Side-chain swaps in a nanobody against a Streptomyces DUF4352 domain-containing protein

Target, the DUF4352 domain-containing protein: MHNRSIRRTRRTAAALLCAAGLALGATACNEDTAQDAGSSESPAKDKKPTAPASKGSDTGNNGGSGSDQDSGGTGGTDDKAVDADANKTIPLGQKSALTYKRSKKVATLEVAAQSVAKGSQADLSGLRLESEAKSLQPYYVTMTFKNIGDNSLKYPFLNTPTSLRDGKGNGAKTLITSDDAVKSCPGKDPDDFGPGANATICKIFLLPKGETPSVVYYTGDFDKGPVYWKATKD

Starting nanobody binder, numbered sequentially along the chain: EVQLVESGGGLVQAGGSLRLFCAASGFTLSDDNVAWLRQAPGKRREWVALILPGIGINYADSVKDRFTISRDNAKNTVSLQMNSLKPEDTAIYFCARIDDDGNFLWGQGTQVTVSS

Predicted complex (target, then binder):
């Protein structure tokens, strides 16, 4: 039931350490390192709140076909409590209202896994991949985000909490890249993500060939558990 | 207590080189995703170089062929060799560990200044 088991599917010991992270001397995950640019950044000695971007939220707002503006009703989130989908699986493309919390930064977001597309190793040819990674099948997960609350986020890492699992429950390897590294999967987070802002952001995953995606999940607030989307349309 | 500490920053002439170090204490870096990011005055923090266990290494286009990220497991460090430095490389450089759920552990940063 709890998302903490996600780490266990990779390695029981590693998952326990990560989920418990708490036993590793205060769970370094909440280090007070000064940074306000990420969803999972530690409490920060933010020495440089840089917010030069206008409404950076417009960087890919036109994500998917099949993205319903009104999942489950007009405005979607107005008819459903925030975090009502925590620990549930919903259809691909369906929007979910959730709490986004990293360190001292809190926002209310409307999030959807818009699509899961099969990628190509040719798209990754500009990267220096190890031999094992070259034998893996890339998948591109496009996520949409809207800030539906009153709080602004500066330089958030909105999409790093996105994860993918296959049909056997195994987590896909996450290929983190710089913003420009893979043109087929643009992953740039917005500079400023204020109320009403939208973003469409892609993330790359690798699976062994012969394994296929089953669910995408997003953990906005680790205390509440993730929202899951089916990786394929019904 | 677990932490990352950056070092090796400083002032250097354009065309010069610097080597940054990221040392972990209280935990072992060997199986963790590690990145260097930088933040120039008035700009957002941007990815510079990433080393991903079992996957590989990647760089921002602006530093490709000039910068090299590497891991030293015996010293529990990750380093960034920076060659052919340009004034636009002037920034605070941060080391970060990123877990699969998107949690960051940040260092405090080290200043790099490249003069003309």
């Amino acid at each position: 039931m709890h998302n903490r088991s996600i780490r266990r599917t990779r390695r029981t010991a590693a998952a326990l350490l990560c989920a418990a992270g708490l036993a590793l001397g205060a769970t370094a995950c909440n280090e007070d390192t000064a940074q306000d640019a990420g969803s999972s950044e530690s409490p920060a000695k933010d020495k440089k709140p840089t917010a030069p971007a206008s409404k950076g939220s417009d960087t890919g707002n036109n994500g998917g076909s099949g993205s319903d503006q009104d999942s489950g009703g007009t405005g979607g989130t107005d008819d459903k409590a925030v975090d009502a989908d925590a620990n549930k699986t919903i259809p691909l493309g369906q929007k979910s209202a959730l709490t986004y919390k990293r360190s001292k930064k809190v926002a209310t977001l409307e999030v959807a896994a818009q699509s899961v597309a099969k990628g190509s190793q040719a798209d990754l040819s500009g990267l220096r991949l190890e031999s094992e990674a070259k034998s893996l099948q890339p998948y591109y997960v496009t996520m949409t985000f809207k800030n539906i609350g009153d709080n602004s986020l500066k330089y958030p890492f909105l999409n790093t909490p996105t994860s993918l699992r296959d049909g056997k429950g195994n987590g896909a390897k996450t290929l983190i890249t710089s913003d420009d590294a893979v043109k087929s999967c643009p992953g740039k987070d917005p500079d400023d993500f204020g109320p009403g802002a939208n973003a469409t952001i892609c993330k790359i995953f690798l699976l062994p060939k012969g394994e296929t995606p089953s669910v995408v999940y997003y953990t906005g607030d680790f205390d509440k558990g993730p929202v899951y989307w089916k990786a394929t349309k019904d | 207590e677990v932490q990352l500490v950056e070092s090796g920053g400083g002032l250097v002439q354009a065309g010069g080189s610097l080597r940054l170090f990221c040392a972990a204490s209280g935990f072992t870096l060997s199986d963790d995703n590690v990145a260097w990011l930088r933040q120039a005055p008035g700009k957002r923090r941007e990815w510079v170089a990433l080393i991903l266990p079992g996957i590989g290494i990647n760089y921002a286009d602006s530093v490709k062929d000039r910068f090299t990220i590497s891991r030293d497991n015996a010293k529990n460090t990750v380093s960034l060799q920076m060659n052919s430095l340009k004034p636009e490389d002037t920034a605070i450089y941060f080391c970060a560990r990123i877990d699969d759920d998107g949690n960051f552990l940040w260092g405090q940063g080290t200043q790099v200044t490249v003069s003309s």

All structures and outcomes here are computed predictions, plausible but untested by experiment.

Q: What does Phe104→Thr do in the binder's CDR3 loop?

A: The modelled interaction gets much weaker. Phe104 rests against target Phe157 and Thr160, whereas threonine only grazes Thr160, and the binder shifts. The lost hydrophobic bulk probably matters. The starting design remains the parent, the best design so far, on which new swaps are made.

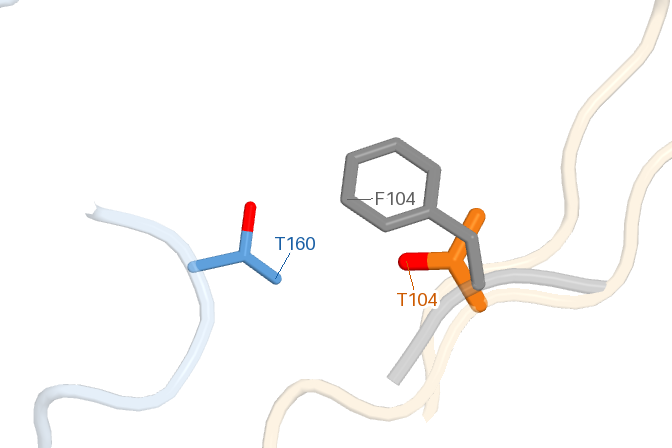
Phe104→Thr near target Thr160, with the old side chain gray, the new one orange and target residues blue. Dashes in these pictures mark polar contacts in a single prediction; the text goes by what most predictions agree on, which may be fewer bonds.

Q: How does Asp100→Glu, also in CDR3, fare?

A: It is favored by the calculation and becomes the parent. Both residues hydrogen-bond to target Ser163 through their backbone, so that contact does not explain the gain. The pose shifts and binder Ile55 gains contact with target Leu175, which may help.

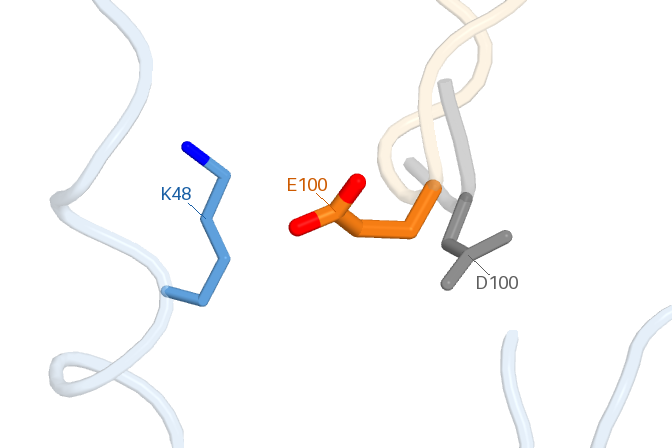
Asp100→Glu, shown with target Lys48.

Q: What about Ile57→Leu in CDR2?

A: This variant is less likely to bind, by the model. The backbone-to-backbone hydrogen bond with target Arg128 survives. The pose moves, but the contacts offer no clear cause for the decline.

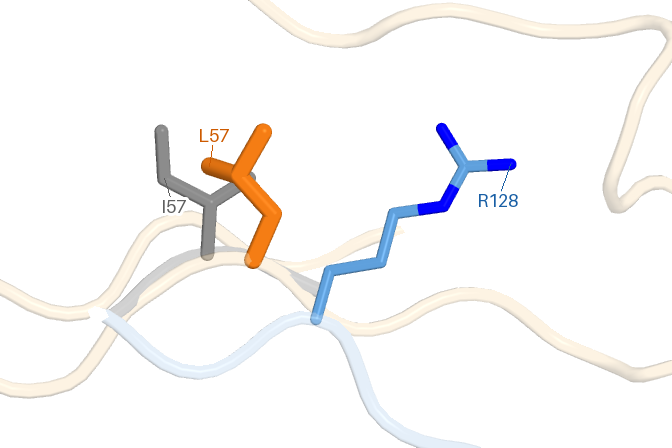
Ile57→Leu, shown with target Arg128.

Q: What follows from Asn58→Trp + Asn103→Ser, in CDR2 and CDR3?

A: The calculation strongly disfavors the pair and cannot place the binder reliably. In the parent, Asn58 hydrogen-bonds to the backbone of target Ile176 and Ser178, while Asn103 lies against target Phe222. A bulky indole may be unable to replace the small amide at 58, though the two effects cannot be separated.

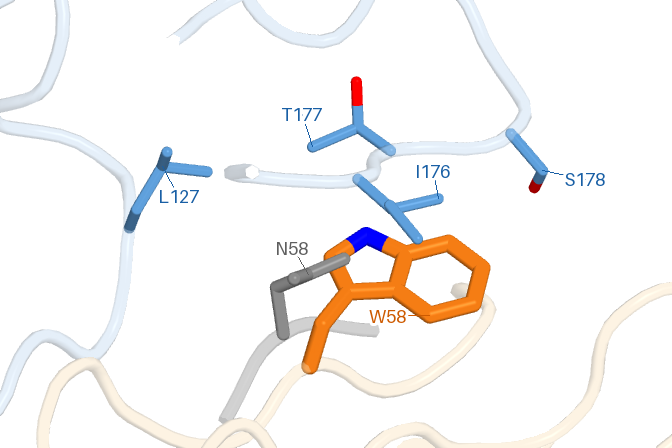
Asn58→Trp, shown with target Leu127, Ile176, Thr177 and Ser178.

Q: How does CDR2 respond to Leu52→Ile?

A: Binding becomes far less likely, by the model. Leucine touches target Leu175 and Ile176, but isoleucine keeps only Leu175, and in the shifted pose binder Ile55 loses its own Leu175 contact. Branching closer to the backbone seems to fit this hydrophobic patch poorly, even at equal size.

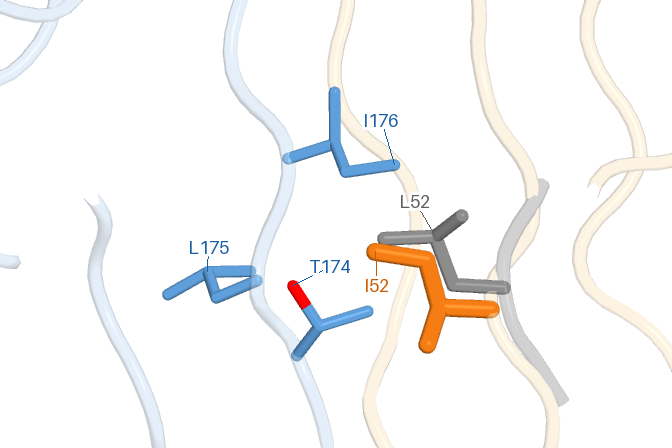
Leu52→Ile, shown with target Thr174, Leu175 and Ile176.

Q: What happens with Ile55→His + Asn103→Leu?

A: The modelled interaction weakens greatly, with no dependable pose. The parent's Ile55 nestles among target Lys173, Leu175 and Leu206 and shares a backbone hydrogen bond with Glu130. Polar histidine may suit that largely nonpolar contact badly, but replacing Asn103 beside target Phe222 could also contribute.

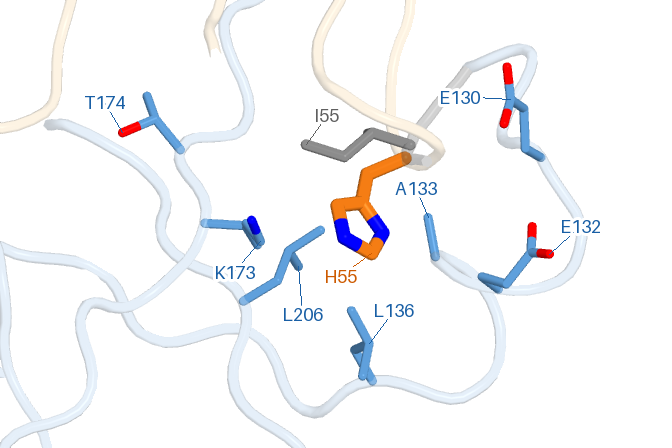
Ile55→His, shown with target residues including Glu130, Lys173 and Leu206.

Q: And Gly56→Arg, next along CDR2?

A: It is heavily disfavored by the calculation, and the binder's placement becomes uncertain. Gly56 only brushes target Arg128, Leu129 and Glu130. The loop may need glycine's small size or backbone freedom here.

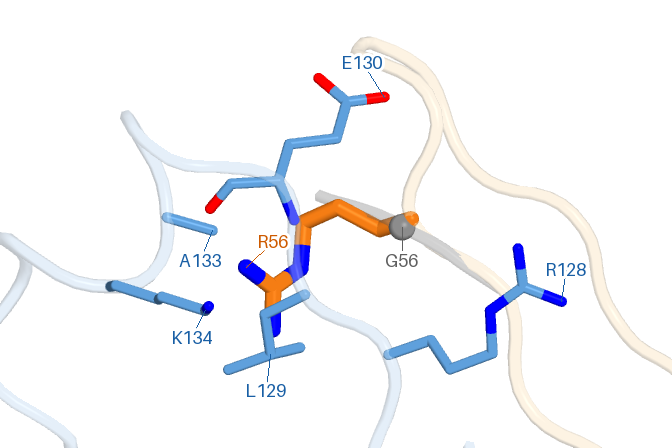
Gly56→Arg, shown with target residues including Arg128, Leu129 and Glu130.

Q: What does Glu100→Asp + Asp101→Ser do in CDR3?

A: The modelled interaction gets weaker. Binder residue 100 loses its backbone hydrogen bond to target Ser163, and residue 101 trades contact with target Phe222 for faint touches on Thr160 and Pro161. Undoing the earlier favorable swap plausibly explains some of the loss.

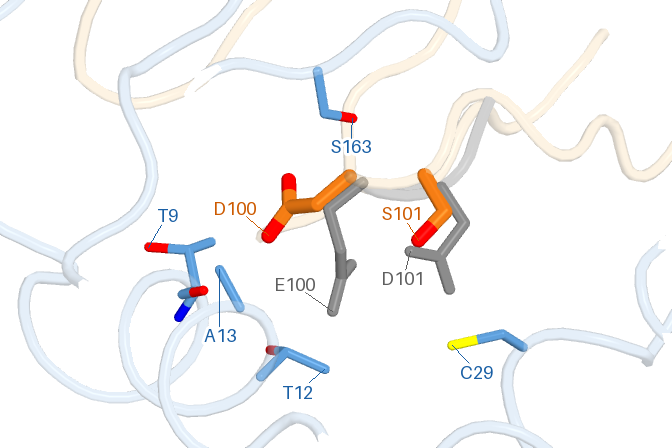
Glu100→Asp + Asp101→Ser, shown with target residues including Ser163.

Q: How does Tyr59→Trp + Phe104→Met compare with the parent?

A: It is much less likely to bind, by the model. Trp59 leans on target Arg128 and lacks the backbone hydrogen bond Tyr59 makes to target Ser178, which binder Trp47 also leaves. Met104 keeps target Thr160 but loses Phe157. Either set of losses could be responsible.

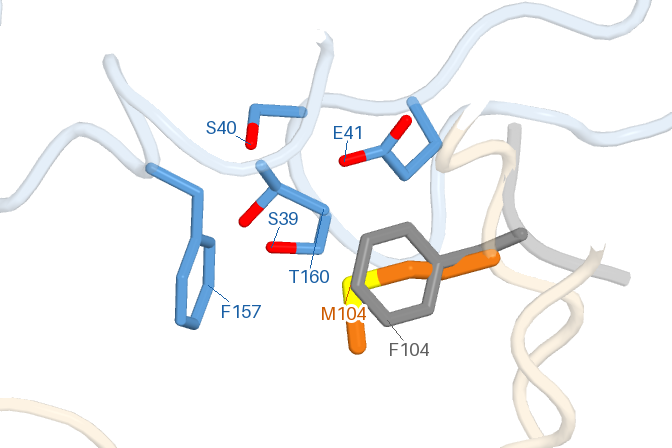
Phe104→Met, shown with target residues including Phe157 and Thr160.

Q: What comes of Glu100→Arg + Asn103→Thr?

A: The calculation disfavors it. Arg100 retains the backbone bond to target Ser163 despite the reversed charge, while Thr103 loses target Phe222 and finds no lasting partner. That loss may matter, but neither swap is tested alone.

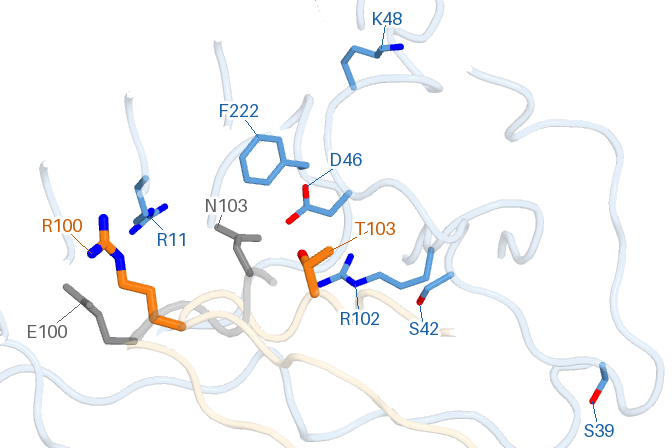
Glu100→Arg + Asn103→Thr, shown with target residues including Lys48, Arg102 and Phe222.

Q: What does Asn103→Gly do by itself?

A: The modelled interaction is about unchanged, and the parent is kept. Glycine scarcely reaches target Phe222, which suggests that asparagine's contact with that ring contributes little.

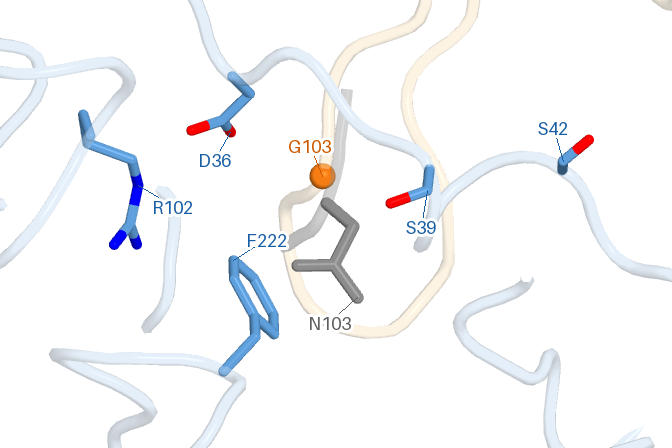
Asn103→Gly, shown with target residues including Arg102 and Phe222.

Q: What about Tyr59→Leu in CDR2?

A: By the model, binding is less likely. The backbone hydrogen bond to target Ser178 disappears, leaving a glancing contact with target Arg128. The tryptophan variant loses the same bond, so tyrosine may help position this stretch of backbone.

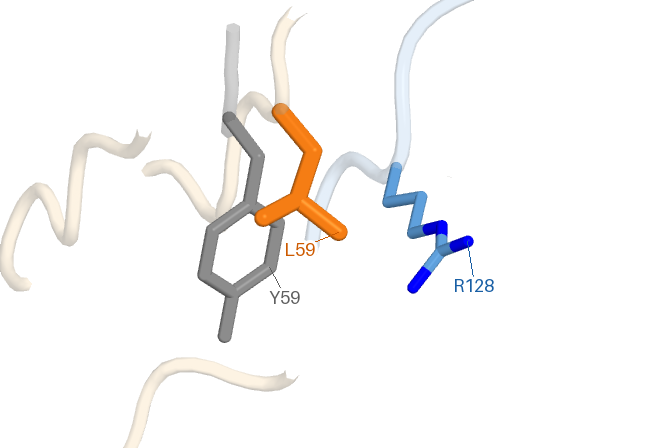
Tyr59→Leu, shown with target Arg128.

Q: How does Asn58→Val + Gly102→Gln fare?

A: It is strongly disfavored by the calculation. Where glycine only skims target Thr160 and Pro161, Gln102 hydrogen-bonds to target Thr174 and Lys203. Val58, however, touches target Thr177 and has no amide to bond with the backbone of Ile176 and Ser178. Binder Trp47 and Phe104 also lose target Phe157, and binder Tyr59 loses its bond to target Ser178. These losses apparently outweigh the new bonds.

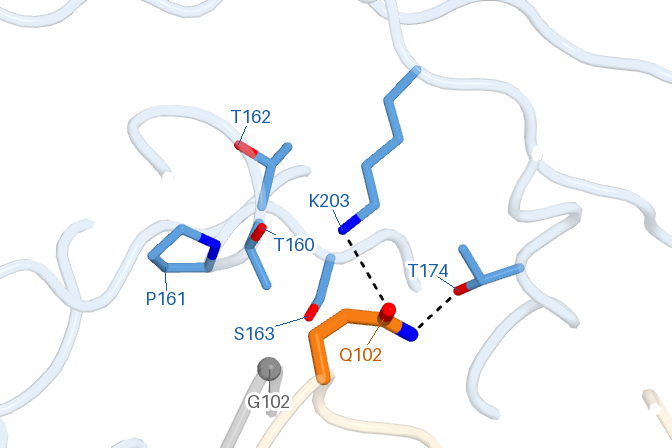
Gly102→Gln, shown with target residues including Thr174 and Lys203.

Q: What is the effect of Asn33→Tyr + Gly56→His, in CDR1 and CDR2?

A: The modelled interaction gets far weaker, and no trustworthy pose emerges. The parent's Asn33 sits against target Ile176, where tyrosine might be crowded. Both variants that replace Gly56 fare alike, hinting again at limited room beside target Arg128 to Glu130.

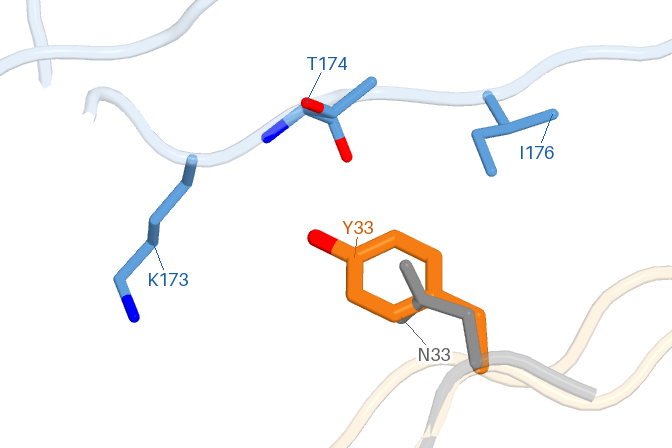
Asn33→Tyr, shown with target Lys173, Thr174 and Ile176.

Q: What happens with Pro53→Val + Gly102→Asn, in CDR2 and CDR3?

A: This variant is more likely to bind, by the model, and becomes the parent. Val53 lightly touches target Lys173, where proline has no steady partner. Asn102 goes well beyond glycine's faint contacts, fitting against target Pro161 and Thr174 and hydrogen-bonding to Ser163, Thr174 and the Thr162 backbone. A short amide, both donor and acceptor, seems well matched to these polar groups.

Binder Asp101 also gains a backbone bond to target Ser163 and a salt bridge with Arg165. In exchange, binder Trp47 loses target Phe157 and Ser178, and binder Tyr59 loses its Ser178 bond. The new polar network probably compensates, though neither swap can be credited alone.

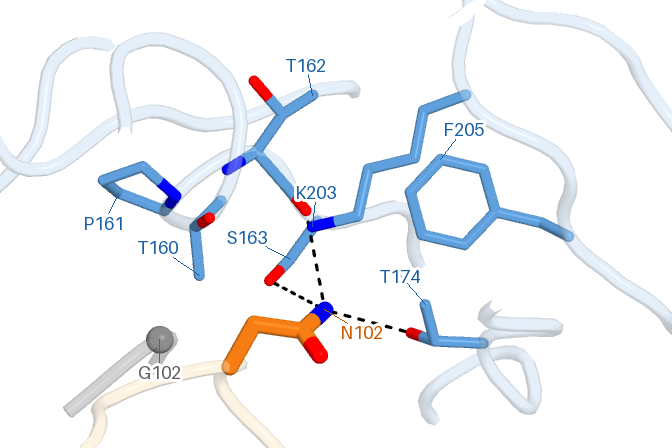
Gly102→Asn, shown with target residues including Pro161, Thr162, Ser163 and Thr174.

Q: What does Asn103→Lys + Phe104→Ile do in CDR3?

A: The modelled interaction gets stronger, and both swaps are kept. Lys103 still meets target Phe222, and Ile104 still meets target Thr160. In this parent Phe104 already lacks the contact with target Phe157, so its ring may be dispensable. As the pose shifts, target Ser178 regains contact with binder Trp47 and bonds to the backbone of binder Tyr59 and Ala60, while binder Ile55 leaves target Ala133. The pair's benefit may therefore be indirect.

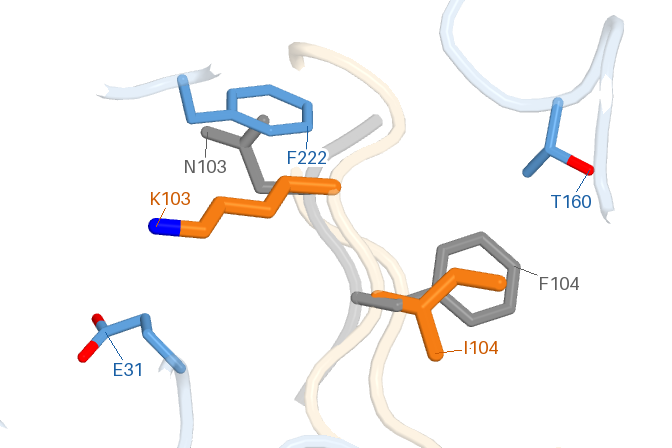
Asn103→Lys + Phe104→Ile, shown with target Glu31, Thr160 and Phe222.

The best design overall carries Pro53→Val + Asp100→Glu + Gly102→Asn + Asn103→Lys + Phe104→Ile. The calculation strongly favors it over the start and predicts its interface with confidence.

Its sequence: EVQLVESGGGLVQAGGSLRLFCAASGFTLSDDNVAWLRQAPGKRREWVALILVGIGINYADSVKDRFTISRDNAKNTVSLQMNSLKPEDTAIYFCARIDEDNKILWGQGTQVTVSS

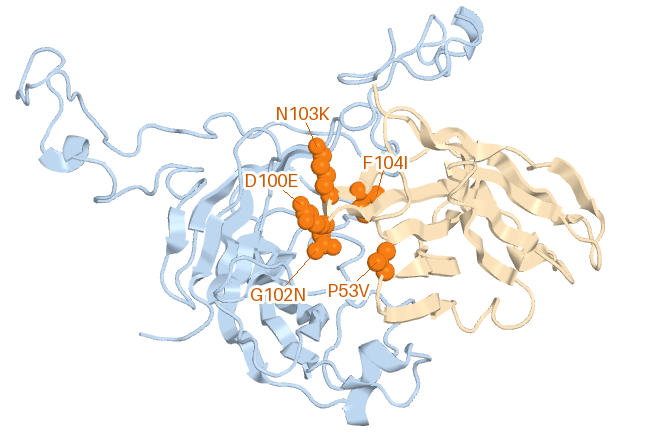
The whole final complex, with the target pale blue, the binder pale orange and side chains that differ from the start as orange spheres.

Against this target, the predictions favor closely fitted hydrophobic side chains around target Leu175 and Ile176, supplied by binder Trp47, Leu50, Leu52 and Ile55. Beside them, the binder's Asn58 amide bonds to the target backbone, and the backbones of Tyr59 and Ala60 hold target Ser178. In the framework, untested by swaps, Leu37, Arg45 and Trp106 cover target Phe157, and Arg44 pairs with target Asp191.

In CDR3, the favored combination is glutamate at 100, aspartate at 101 facing target Arg165, a short amide at 102 bonding to target Ser163 and Thr174, and a hydrophobic residue at 104 against target Thr160. Position 103, now lysine, appears more tolerant. The predictions argue against exchanging leucine and isoleucine at binder 52 or 57, enlarging Gly56, replacing Tyr59 or putting threonine at 104. Replacing binder Ile55 or Asn58 also looks unfavorable, though that evidence comes only from paired swaps.